# Side-chain replacements in a minibinder against YbeY

The target is YbeY, a bacterial endoribonuclease. Its site spans a helical stretch, neighbouring strands and loops.

Target sequence: MATILLTEKTPLGLAAGAVDHLLREALRLLGADHEVSVTAVGEAEMAELNRSYRGLEGATDVLSFALNEGEGGGVGDYWLGDIVVCPAVAARHAHEAKRPVAEEVRWVLIHGLLHLLGYDHERDAAAARLMREKEQWLLHQITTA

Starting binder, 79 residues: SKAARYIRIARKILKRADRPSSRASLEKLIAALEDIKASNERRGDEDGSKNAVAEQIARRQLRRLAERNGIPEEDVGLD

Modelled complex:
């Protein structure tokens, strides 16, 4: 059974236990059993992470730090990784898209989780399509449960 | 600071790492740690509490890189 470690330095805005439920169910549906850390941070701290680790300016909504980069990370590999979320940026994206903030946060978490598992929407169009289809499927399955 | 310590650890691993991908990862990690260290010094945050997440991530990556290269953690100061 997967272990989800959650640290909210700033609130994600989801109900108690919602992050744990979402990510445990996502891992179960993907046939994986991983230990995953989720940390919610403010914009300033996210901007520093984005600069230090990616060489980019400004805060982004999510960064994923896989512990087994450069190796094939498929279903069945045991990863220990970090998902860092900036709820303020996610909320702005949700407002711009006229979607509920909770829906955007759930998408951000699933997107980050798939990156930890080796999905890469930047490799080519087929990889991007696969990742997007997995995101949509997981969000549909878990939110209806 | 932990960033300075982790830079020293990364350099010890780099001396022993044979895999080109591991060497590239270590160089990128050192660059990130140098930025973290400079940020800590500019703010006067000597214990690095405001960069705790960045330093935690760096520590986890160093452990993995040492393991992949067969380097015991105690040899480089990760224990």
């Amino acid at each position: 059974m997967a272990t989800i470690l959650l640290t909210e330095k700033t609130p994600l805005g989801l109900a108690a236990g919602a992050v744990d439920h979402l990510l445990r169910e996502a891992l179960r549906l993907l046939g994986a059993d991983h230990e995953v850390s989720v940390t919610a941070v403010g914009e300033a701290e996210m901007a520093e992470l984005n600069r230090s680790y990616r060489g980019l300016e400004g805060a982004t909504d999510v960064l994923s730090f896989a512990l087994n980069e450069g190796e094939g990370g498929g279903v069945g590999d045991y990863w220990l990784g970090d998902i860092v979320v900036c709820p303020a940026v996610a909320a702005r994206h949700a407002h711009e898209a006229k979607r509920p903030v909770a829906e955007e946060v759930r998408w951000v978490l699933i997107h980050g989780l798939l990156h930890l598992l080796g999905y890469d929407h930047e490799r080519d169009a087929a990889a991007a399509r696969l990742m997007r289809e997995k995101e949509q499927w997981l969000l549909h399955q878990i939110t209806t449960a | 600071s932990k960033a300075a310590r982790y830079i020293r650890i990364a350099r010890k691993i780099l001396k022993r790492a044979d895999r080109p991908s591991s060497r590239a990862s270590l160089e990128k990690l050192i660059a990130a740690l140098e930025d973290i260290k400079a940020s800590n010094e500019r703010r006067g945050d000597e214990d690095g509490s405001k960069n705790a997440v960045a330093e935690q991530i760096a520590r986890r990556q160093l452990r993995r890189l040492a393991e992949r290269n067969g380097i015991p953690e105690e040899d480089v100061g990760l224990d």

All structures and outcomes here are computed rather than measured. Each design makes replacements in the current lead, the best binder so far.

## A32K + R60H

Binder A32 rests against target Y53, and R60 forms a salt bridge with target D82. Does A32K + R60H disrupt association?

Yes, the prediction is severe disruption, with no reliable pose. Lysine may crowd Y53, and histidine, shorter and mostly neutral, may forfeit the bridge; their effects cannot be separated.

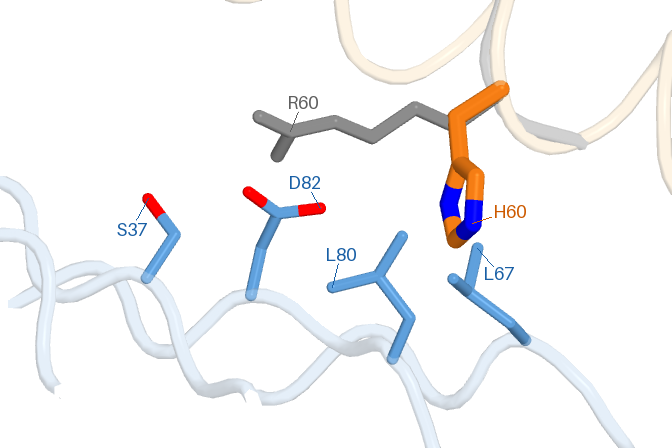
R60H, overlaid on the earlier pose near target D82 and L67, with the old side chain gray, the new orange and target residues blue. These views use one predicted model apiece and draw its polar contacts as dashes; the text counts only contacts that most of the models share.

## S39K

Binder S39, in helix 2, hydrogen-bonds to target E48. Is S39K an improvement or a regression?

A predicted regression. The E48 bond goes, and lysine lies against target R51, where like charges probably repel. Contacts with target S52 and Y53 also thin.

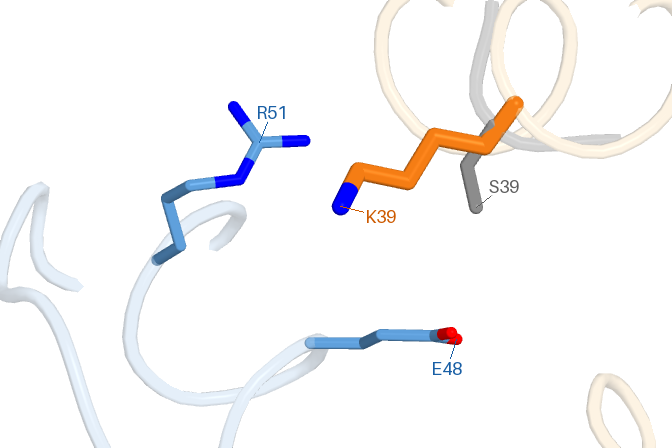
S39K with target E48 and R51.

## V53T + A54G + E55L

In binder helix 3, V53 touches target K9, V41 and E45, A54 makes a backbone hydrogen bond with target Y53, and E55 has no lasting contact. Is V53T + A54G + E55L a stronger binder or a weaker one?

Stronger, as modelled, and it becomes the current lead. T53 hydrogen-bonds to target K9 and E45 while packing against V41 and L49. G54 keeps the backbone bond; L55 makes no lasting contact. Threonine adds a hydroxyl at valine's size, plausibly suiting this partly polar patch, though no replacement is tested alone.

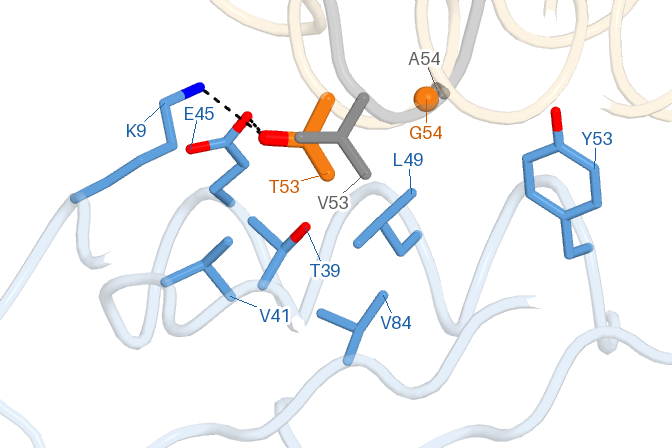
V53T + A54G with target K9, V41, E45, L49 and Y53.

## A32L + D35E

Binder A32 touches target Y53, while D35 pairs with target R51 and hydrogen-bonds to S52. Does A32L + D35E hold the target more firmly?

No, less firmly in the prediction. L32 reaches target S52, Y53 and F65, but E35 loses both polar links, and binder L29, I36 and S39 shed contacts. Either longer side chain may displace helix 2.

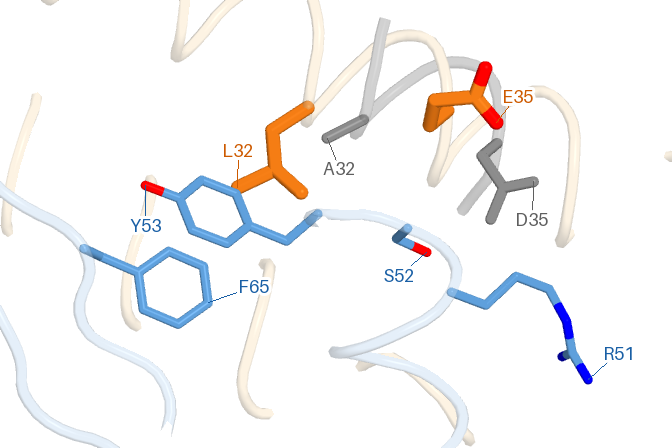
A32L + D35E with target R51, S52, Y53 and F65.

## Q61A

Binder Q61 lies against target L67. Does Q61A disrupt association?

No, predicted association is unaffected, and the current lead stays. Alanine only grazes L67, suggesting that this packing contributes little.

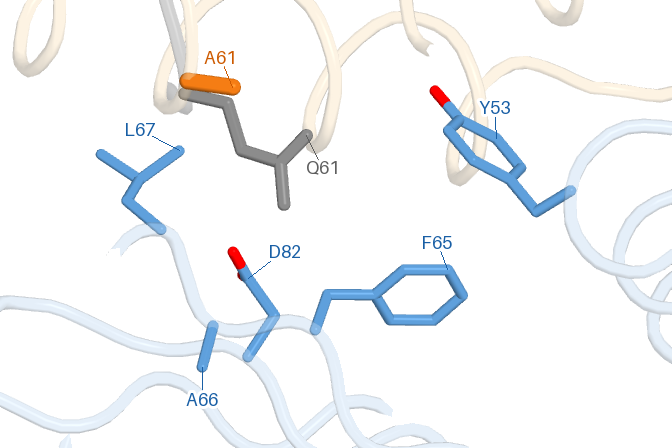
Q61A with target F65, A66 and L67.

## R64H

Binder R64, in helix 3, also leans on target L67. Is R64H an improvement or a regression?

A computed improvement, and it is carried forward. Histidine packs against target L67 and D77 and hydrogen-bonds to N68 and the L67 backbone. Its compact polar ring probably fits this loop better than flexible arginine.

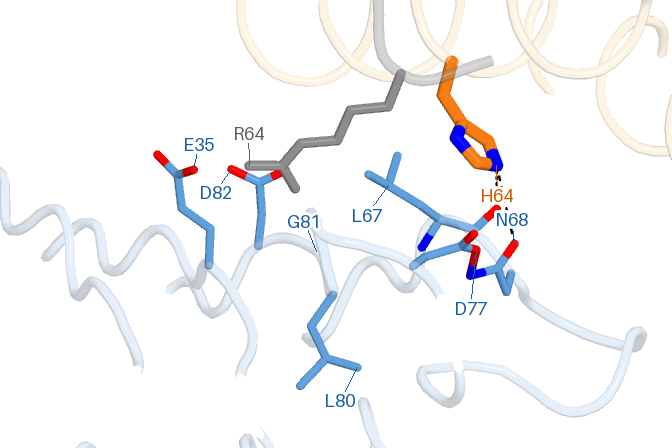
R64H with target L67, N68 and D77.

## S21Y + T53H

Binder S21 touches target E71, and T53 hydrogen-bonds to target K9 and E45. Does S21Y + T53H bind more strongly or more weakly?

Far more weakly, by prediction. Y21 meets target E69. H53 packs against target T39, L49 and V84, but only its backbone bond to E45 survives. Losing threonine's hydroxyl may be costly, although Y21 could share responsibility.

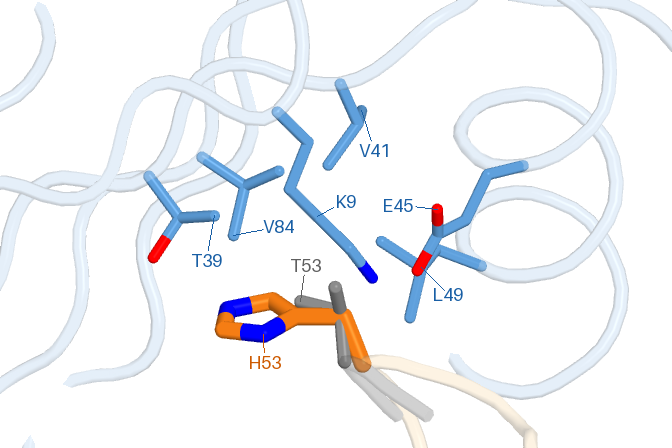
T53H with target K9, T39, E45, L49 and V84.

## L29V + A32S + T53Y

Binder L29 and A32 both contact target Y53, while T53 sits by target K9 and E45. Is YbeY held more firmly with L29V + A32S + T53Y?

No, modelled binding is much looser, and no dependable pose emerges. Tyrosine may overfill threonine's space, while valine and serine may offer target Y53 less nonpolar surface.

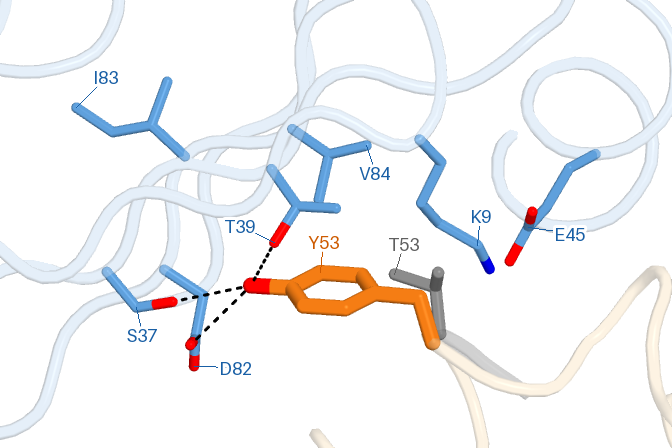
T53Y with target K9, T39, E45 and V84.

## S25R

Binder S25, in helix 2, has no persistent target contact. Does S25R disrupt association?

No, computed association is unchanged, so the replacement is not kept. Arginine hydrogen-bonds to the backbone of target A66 and L67 and pairs with E69. Immobilising a long, hydrated side chain may offset those gains.

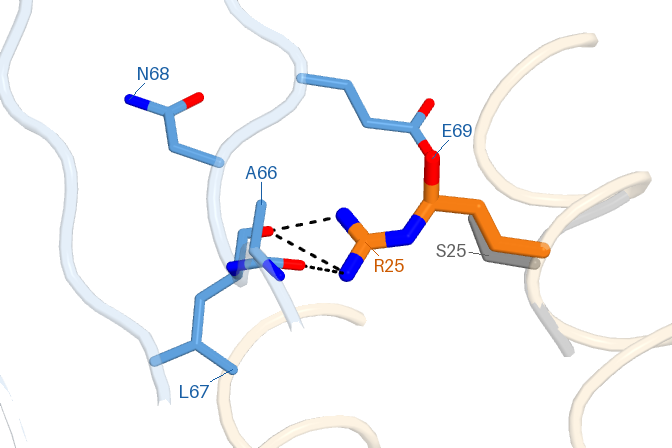
S25R with target A66, L67 and E69.

## R42A

Binder R42 sits near target R51, another positive charge. Is R42A an improvement or a regression?

Neither; it is predicted to perform on par and is set aside. Alanine makes no lasting contact, and the repulsion it removes is presumably mild.

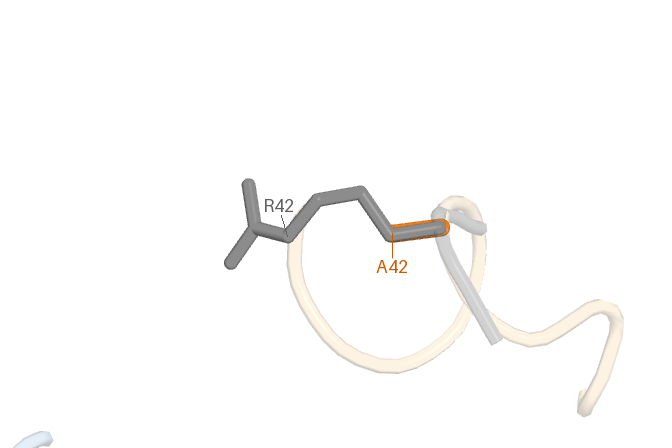
R42A, with no target residue near enough to draw.

## K50E

K50, in a binder loop, grazes target E45. Does K50E make a stronger binder or a weaker one?

Neither; modelled binding is equivalent, and the current lead stands. Glutamate also just grazes E45, so charge seems to matter little here.

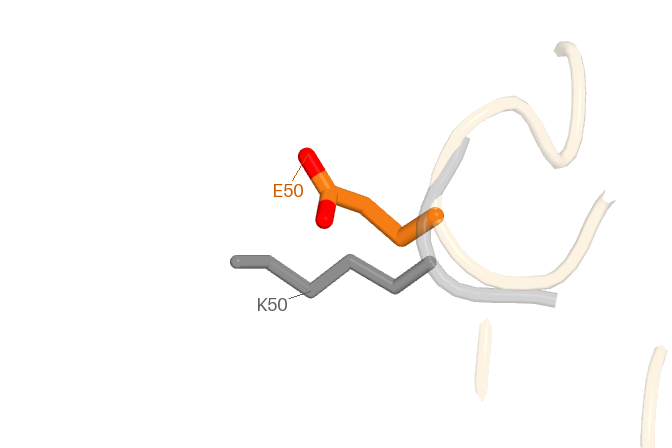
K50E, with no target residue within drawing range.

## S25R + K50L

Binder S25 lacks a steady partner, and K50 only brushes target E45. Does S25R + K50L grip the target more firmly?

Yes, in the prediction, and both replacements join the current lead. R25 bonds to the backbone of target A66 and L67, while L50 packs against target A44, E45 and E48. Since S25R alone is neutral, leucine covering the nonpolar parts of that helix is the likelier cause, though it may need R25.

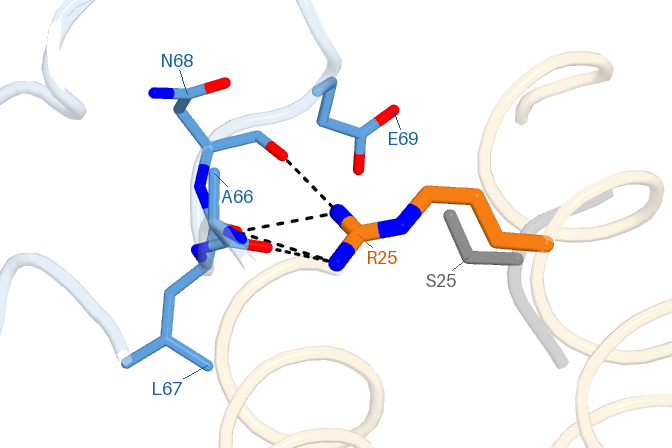
S25R with target A66, L67, N68 and E69.

## Q61K

Binder Q61 now hydrogen-bonds to the backbone of target A66. Does Q61K disrupt association?

No, association is expected to be unaffected, and glutamine stays. Lysine touches target F65 and pairs with E69, while binder R25 trades its A66 bond for a bridge to target E71. These exchanges apparently balance.

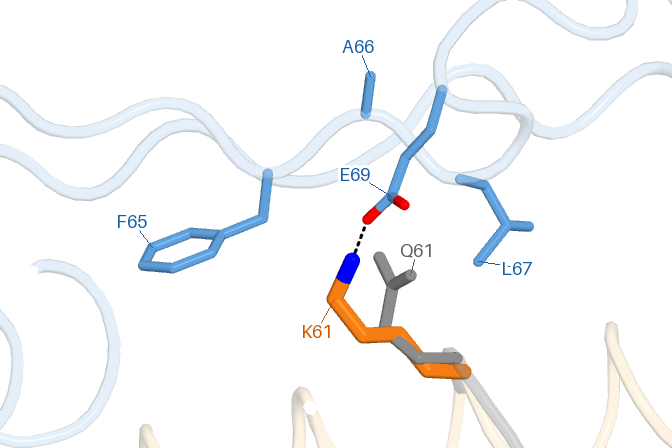
Q61K with target F65, A66 and E69.

## R43V + L65I

Binder R43 forms a salt bridge with target E48; L65 has no regular contact. Is R43V + L65I an improvement or a regression?

Neither, as computed, and it is not adopted. Neither new residue holds a target contact, so the bridge appears dispensable.

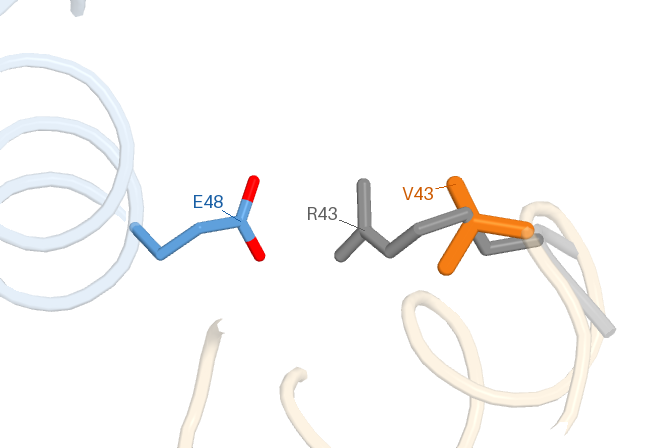
R43V with target E48.

## S39I + N51D + H64Y

Binder S39 hydrogen-bonds to target E48, N51 skims target E45 and E48, and H64 bonds to target L67 and D77. Is S39I + N51D + H64Y a stronger binder or a weaker one?

A much weaker one, the modelling indicates. I39 and Y64 touch target E48 and L67 respectively, without hydrogen bonds. D51 makes no lasting contact, and binder L50 leaves target A44 and E45. Lost bonds and added negative charge near an acidic helix could all contribute.

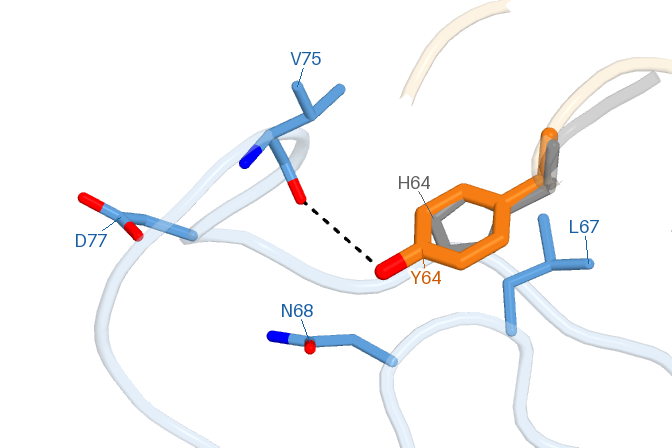
H64Y with target L67, N68 and D77.

## A52K + R60H + R68Q

Binder A52 grazes target K9 and E45, R60 bridges to target D82 and touches W79, and R68 has no steady partner. Does A52K + R60H + R68Q leave YbeY more firmly bound?

No, predicted binding is far looser. H60 keeps W79 but reduces the salt bridge to a hydrogen bond. K52 and Q68 scarcely reach the target, and binder L50 loses packing. Both designs containing R60H fare badly, implicating it without isolating it.

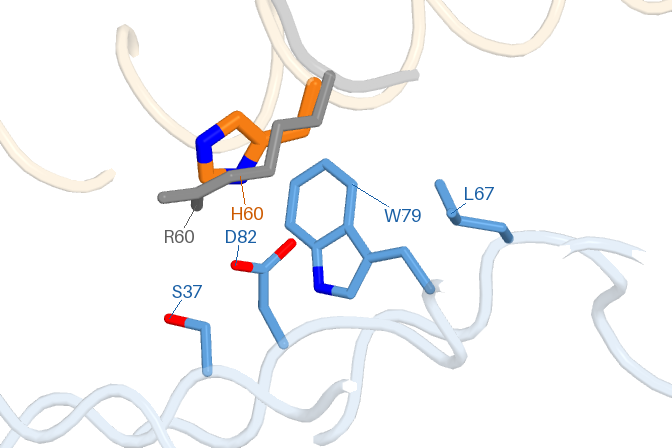
R60H with target W79 and D82.

## R25Q + A58S

Binder R25 bonds to the backbone of target A66 and L67, and A58 brushes target Y53. Does R25Q + A58S disrupt association?

Yes, severely in the prediction. Q25 loses those bonds; S58 gains one to target Y53, which loses contact with binder L29. Since serine at 25 is tolerated earlier, the lost bonds alone hardly explain this, and S58 may unsettle the packing around Y53.

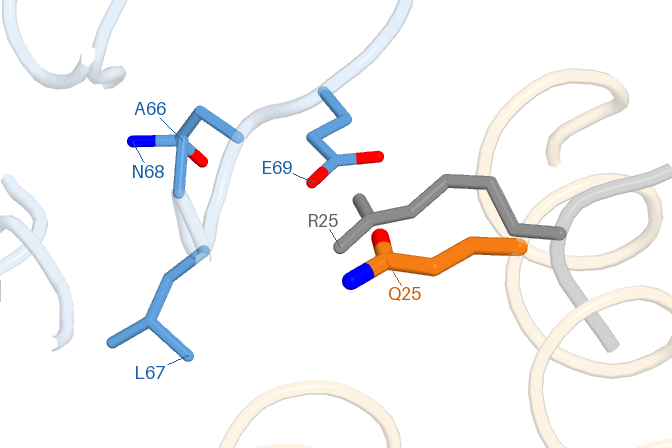
R25Q with target A66 and L67.

## R68Y

Binder R68, in helix 3, has no lasting target contact. Is R68Y an improvement or a regression?

Neither; predicted binding is on par, and arginine stays. Tyrosine rests against target E69, a peripheral contact that seemingly adds little.

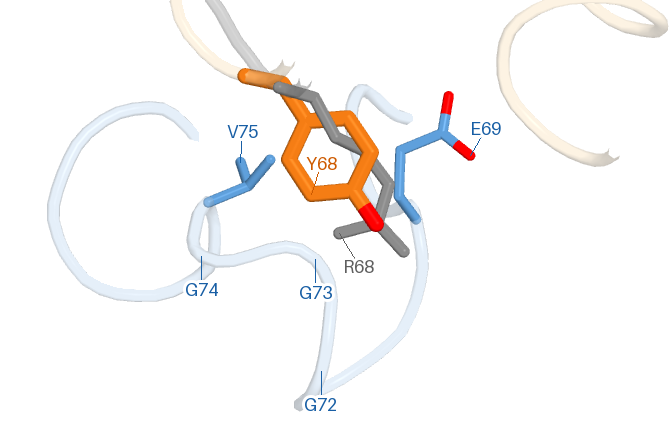
R68Y with target E69 and the G72 to V75 stretch.

## The resulting binder

The best design carries S25R + K50L + V53T + A54G + E55L + R64H. It is predicted to bind far better than the starting binder, with a confidently modelled interface.

Its sequence: SKAARYIRIARKILKRADRPSSRARLEKLIAALEDIKASNERRGDEDGSLNATGLQIARRQLRHLAERNGIPEEDVGLD

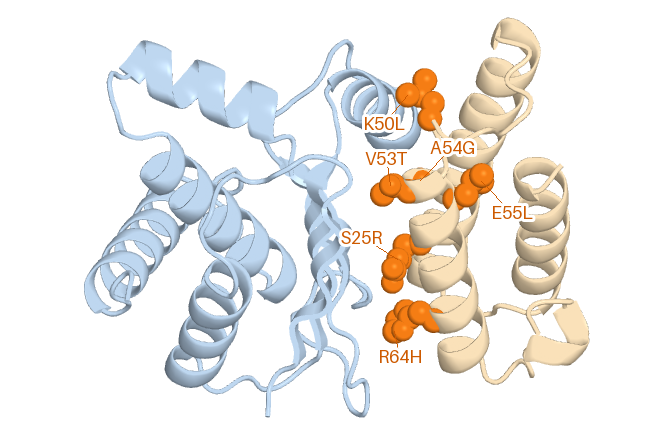
The final complex, with the target pale blue, the binder pale orange and side chains that differ from the start as orange spheres.

## What YbeY wants from a binder

Along binder helix 2, the predictions favor L29 and a small A32 against target Y53, D35 pairing with target R51 and S52, and S39 bonding to target E48. They also favor leucine at binder position 50 against the target helix, together with R25 reaching the target's A66 and L67 backbone.

Along helix 3, they favor a small hydroxyl-bearing T53 between target K9 and E45, I57 against target F65, a positive R60 at target D82, and a compact, hydrogen-bonding H64 by target L67 and D77. Binder positions 42, 43, 61, 65 and 68 tolerate the replacements tried in designs that score on par.

The predictions discourage lysine at 39, beside target R51. On evidence from combined replacements only, they also discourage bulk at 32, rings at 53, histidine at 60, and trading hydrogen bonds at 39 or 64 for packing alone.